The target is immunity protein 70 of a polymorphic toxin system. Its binding site spans helical residues, neighbouring strands and several loops, and offers both nonpolar and charged side chains to the binder, a nanobody of 116 residues. All structures and effects on binding described here come from computation, and none from experiment.

The target sequence is: MAVGFKVKYYWYQVGHGDFLHSFFSTVSYHLEEHGWGSKYPHLLNELYQGKLETKNIEAALEELKDIKERLKEYSPSQVIWDIEDINKRPPWGDNISDEITDLSNYFVTSDGEDFINLLKNALEKGLKTKSEVLIDSI

The starting binder sequence is: QLQLVESGGGLVQAGGSMRLSCAASGSFPLNNMGWHRQAPGKQRELVAAIRFSKTYYDDSVKGRFTISRDNTKNTVYLQMNSLKVEDTAVYYCARFKNYSDEVRYWGQGTQVTVSS

Numbering runs sequentially along each chain and follows no antibody scheme. Each mutant is compared with the parent sequence, meaning the best design up to that point.

The first mutant changes phenylalanine 28 to arginine in the binder's CDR1 loop, where the ring rests against target Trp36, Ile83 and Glu84. With this swap in place, the binder is predicted to fall far short of the parent sequence. No reliable complex emerges, possibly because a charged group is a poor partner for the nonpolar tryptophan and isoleucine.

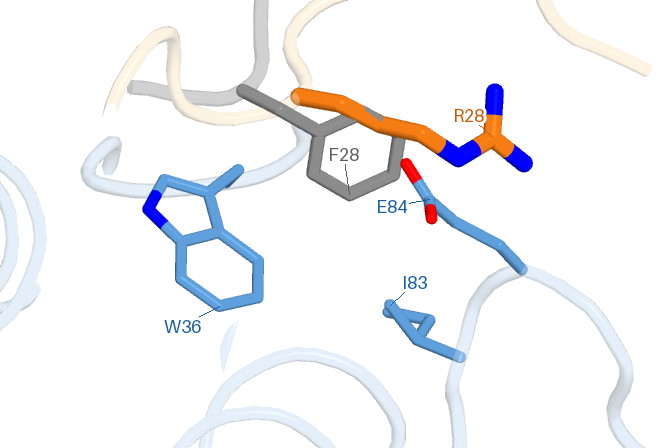
Phenylalanine 28 (gray) to arginine (orange), with target Trp36, Ile83 and Glu84 in blue. The close-ups each come from a single predicted structure, whose polar contacts are dashed; a bond that most other predictions lack is treated as absent in the text.

In CDR3, arginine 104 to alanine replaces a side chain that forms salt bridges with target Asp82 and Glu84. The change sharply decreases predicted affinity. The binder cannot be placed with confidence, and the loss of charge pairing is a likely cause.

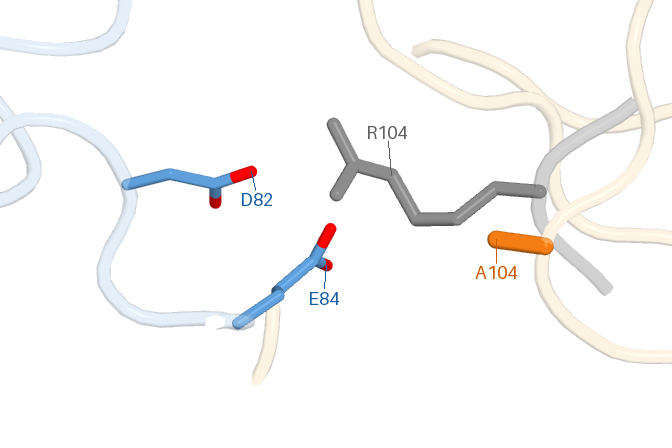
Arginine 104 to alanine, with target Asp82 and Glu84.

Consider arginine 104 to aspartate, at the same acidic patch. Modelled binding is far worse than for the parent sequence. Again the bound arrangement is uncertain, but a carboxylate would plausibly repel the target acids that arginine attracts.

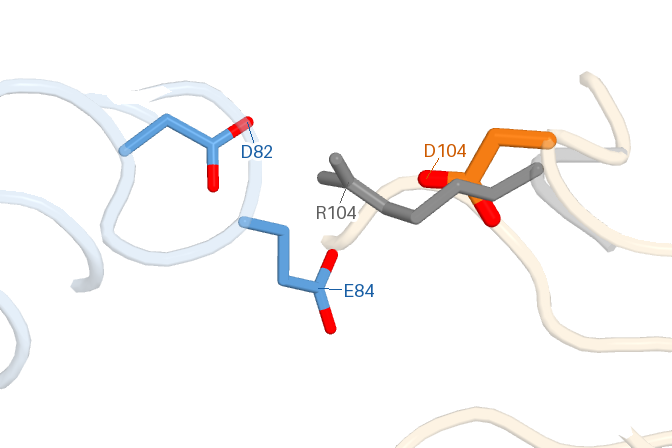
Arginine 104 to aspartate, with target Asp82 and Glu84.

Phenylalanine 52 to isoleucine alters a CDR2 residue lying against target Tyr48, Gly50 and Ile135. Relative to the parent sequence, the swap makes the computed interaction weaker. Isoleucine still reaches Tyr48 and Ile135 but misses Gly50, and binder Ser53 loses its hydrogen bond to the Ile135 backbone. A branched side chain probably covers this surface less well than a flat ring.

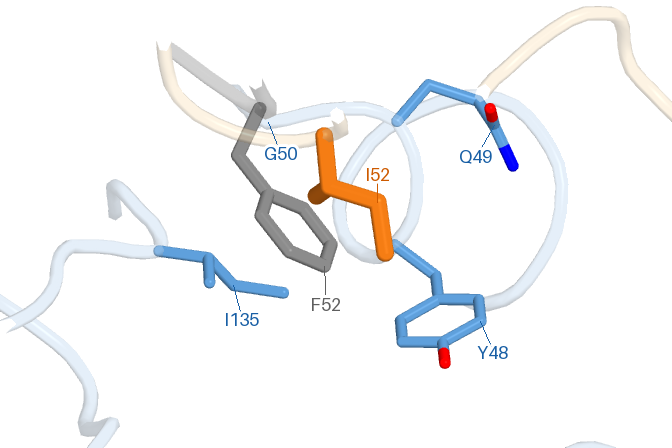
Phenylalanine 52 to isoleucine, with target Tyr48, Gln49, Gly50 and Ile135.

Another mutant replaces the same ring, changing phenylalanine 52 to aspartate. This binder is expected to underperform the parent sequence by a wide margin. It has no dependable bound model, which fits the idea that a short, charged group is unsuited to this largely nonpolar contact.

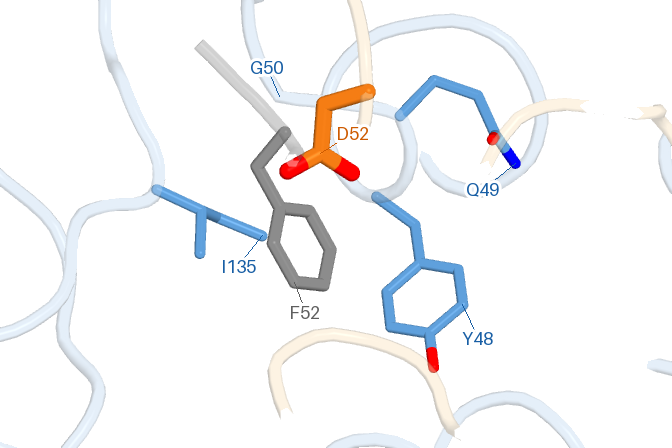
Phenylalanine 52 to aspartate, with target Tyr48, Gln49, Gly50 and Ile135.

Asparagine 98 to isoleucine changes a CDR3 residue that touches Gly17 and His21 on a target helix. With isoleucine in place, the binder is predicted to outperform the parent sequence by far, and it becomes the new parent. Ile98 meets target Gly17 and Tyr48, while binder Lys97 gains a salt bridge to target Asp18 and binder Tyr99 a hydrogen bond to the backbone of target Ile135. Some CDR2 contacts are lost, but the nonpolar side chain may seat CDR3 better against the helix.

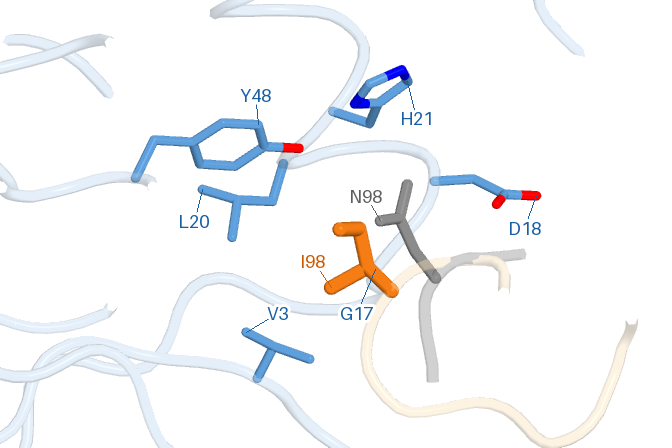
Asparagine 98 to isoleucine, with target Gly17, Asp18, His21 and Tyr48.

Tyrosine 99 to phenylalanine removes the hydroxyl from the adjacent binder residue, which contacts target Met1, Val3, Asp136 and Ser137 as well as Ile135. The change increases predicted affinity and is carried forward. The ring keeps Val3, Asp136 and Ser137 but gives up the backbone hydrogen bond, and binder Arg104 gains one to target His21. Perhaps the hydroxyl does not repay the cost of shedding its water.

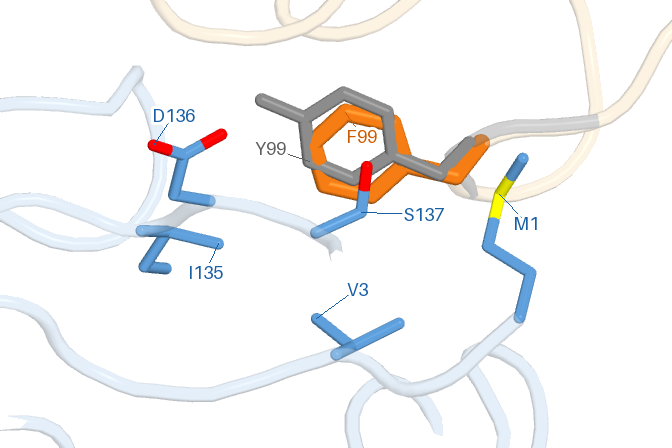
Tyrosine 99 to phenylalanine, with target Met1, Val3, Ile135, Asp136 and Ser137.

Consider next phenylalanine 28 to glycine, at the binder's contact with target Trp36, Ile83 and Glu84. The swap worsens modelled binding. Glycine only grazes Trp36, although binder Ser27 now touches Ile83. Taken with the arginine mutant, this suggests that the patch calls for nonpolar bulk.

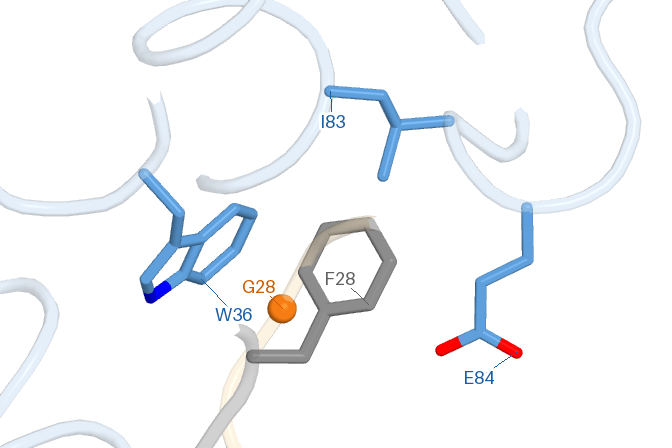
Phenylalanine 28 to glycine, with target Trp36, Ile83 and Glu84.

Asparagine 31 to proline alters a CDR1 residue that hydrogen bonds to the backbone of target Tyr48 and lies against Gln49. Relative to the parent sequence, the predicted interaction is much weaker. Proline makes scant contact with either, and binder Phe28 and Pro29 lose touch with target Trp36 and Gln49, respectively. Proline cannot donate a hydrogen bond, and its rigid ring may also distort the loop.

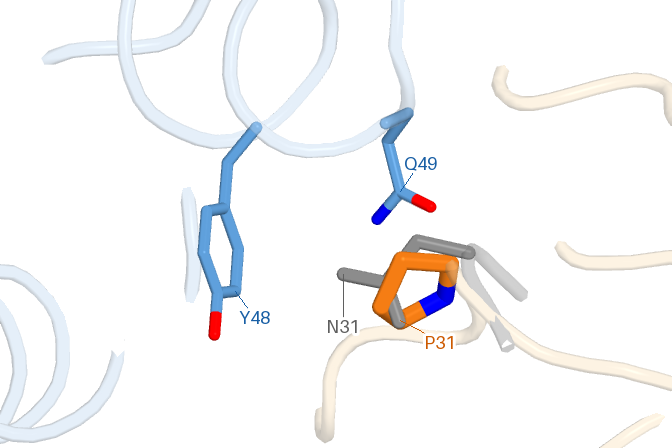
Asparagine 31 to proline, with target Tyr48 and Gln49.

A further mutant carries asparagine 31 to phenylalanine, exchanging the amide beside target Tyr48 and Gln49 for an aromatic ring. It is computed to bind far less well than the parent sequence. No trustworthy placement is found, and the ring may be too large as well as unable to replace the hydrogen bond.

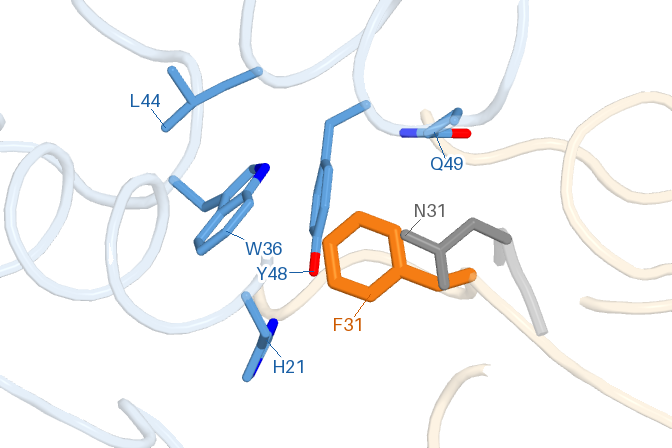
Asparagine 31 to phenylalanine, with target His21, Trp36, Leu44, Tyr48 and Gln49.

Asparagine 31 to alanine puts a methyl group at the same contact. With this swap in place, the binder is predicted to underperform the parent sequence severely. Alanine hardly reaches target Tyr48 and Gln49, and several CDR3 contacts shift. Since it is neither bulky nor rigid, the missing amide is the simplest explanation shared by these mutants.

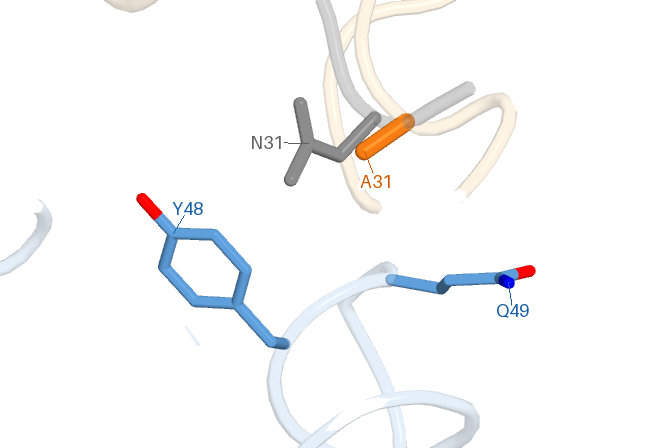
Asparagine 31 to alanine, with target Tyr48 and Gln49.

Isoleucine 98 to serine changes a binder residue that, in the current parent sequence, sits against target Gly17 and His21. The change greatly decreases expected affinity. Serine merely brushes target His21 and Tyr48, and binder Arg104 loses its hydrogen bond to His21. Both serine and asparagine trail isoleucine here, which points to a preference for nonpolar surface.

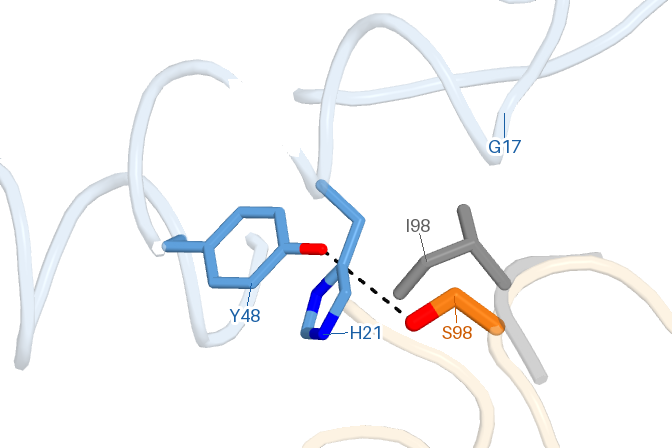
Isoleucine 98 to serine, with target Gly17, His21 and Tyr48.

Consider asparagine 31 to tyrosine, which substitutes a phenol for the amide bonded to the backbone of target Tyr48. Modelled binding becomes far worse, and the complex is too uncertain to interpret. Tyrosine can donate a hydrogen bond, but its hydroxyl presumably lies too far out to stand in for asparagine.

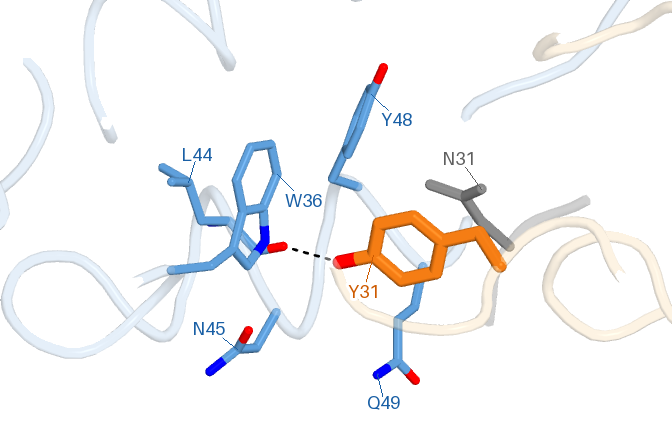
Asparagine 31 to tyrosine, with target Trp36, Leu44, Asn45, Tyr48 and Gln49.

Arginine 104 to aspartate is now made in the parent sequence bearing Ile98 and Phe99, where the arginine engages target His21 as well as Asp82 and Glu84. The swap makes the computed interaction much weaker. This time the model places the aspartate near Asp82 with the salt bridges gone, supporting the inference that attraction has given way to repulsion.

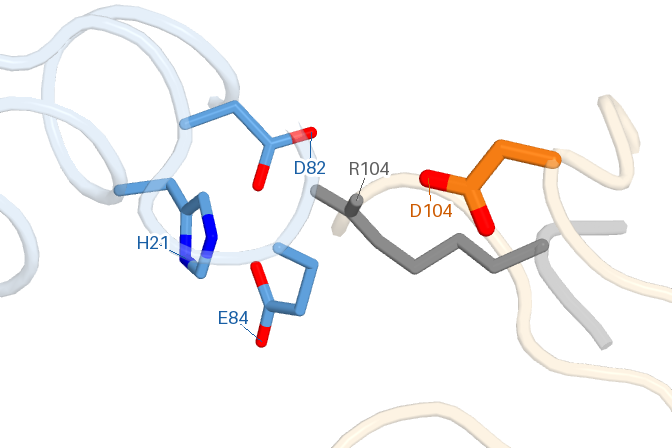
Arginine 104 to aspartate, with target His21, Asp82 and Glu84.

Serine 53 to valine replaces a CDR2 residue that hydrogen bonds to the backbone of target Gly50. The binder carrying it is predicted to outperform the parent sequence, and the swap is kept. Valine rests against Gly50, while binder Phe52 loses a contact with target Gln49. Nonpolar packing may be worth more here than a hydrogen bond for which water competes.

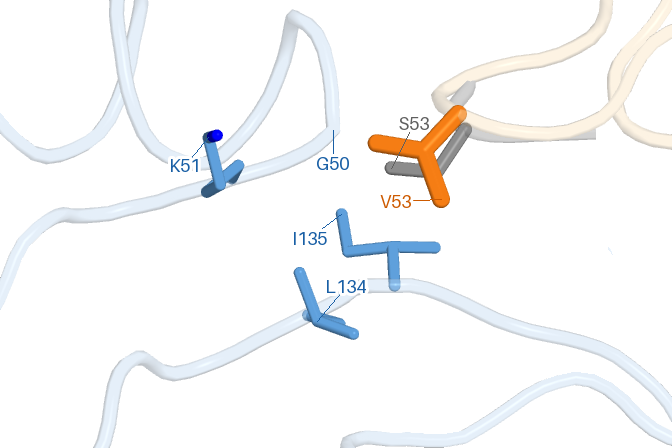
Serine 53 to valine, with target Gly50, Lys51, Leu134 and Ile135.

The best design overall combines asparagine 98 to isoleucine, tyrosine 99 to phenylalanine and serine 53 to valine. Its interface is modelled with confidence, and its predicted binding is far better than that of the starting binder.

Its sequence is: QLQLVESGGGLVQAGGSMRLSCAASGSFPLNNMGWHRQAPGKQRELVAAIRFVKTYYDDSVKGRFTISRDNTKNTVYLQMNSLKVEDTAVYYCARFKIFSDEVRYWGQGTQVTVSS

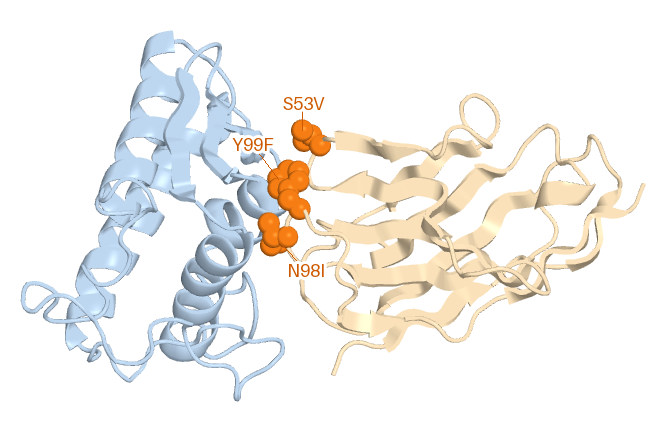
The final complex, with the target in pale blue, the binder in pale orange and the side chains that differ from the start as orange spheres.

The predictions favor a binder that combines nonpolar packing with specific polar anchors. Aromatic rings suit binder position 28, against target Trp36 and Ile83, and position 52, against target Tyr48, Gly50 and Ile135. Along the target's strands, position 99 does better with phenylalanine than with tyrosine. Branched nonpolar side chains suit position 98, over target Gly17 and His21, and position 53, beside target Gly50.

The favored anchors are binder Asn31, whose amide reaches the backbone of target Tyr48, and binder Arg104, which pairs with target Asp82 and Glu84. The predictions argue against trading the rings at 28 and 52 for smaller or charged residues, against small polar residues at 98, and against removing or reversing the charge at 104. At position 31, every replacement tried, whether small, rigid or aromatic, carries a large predicted cost.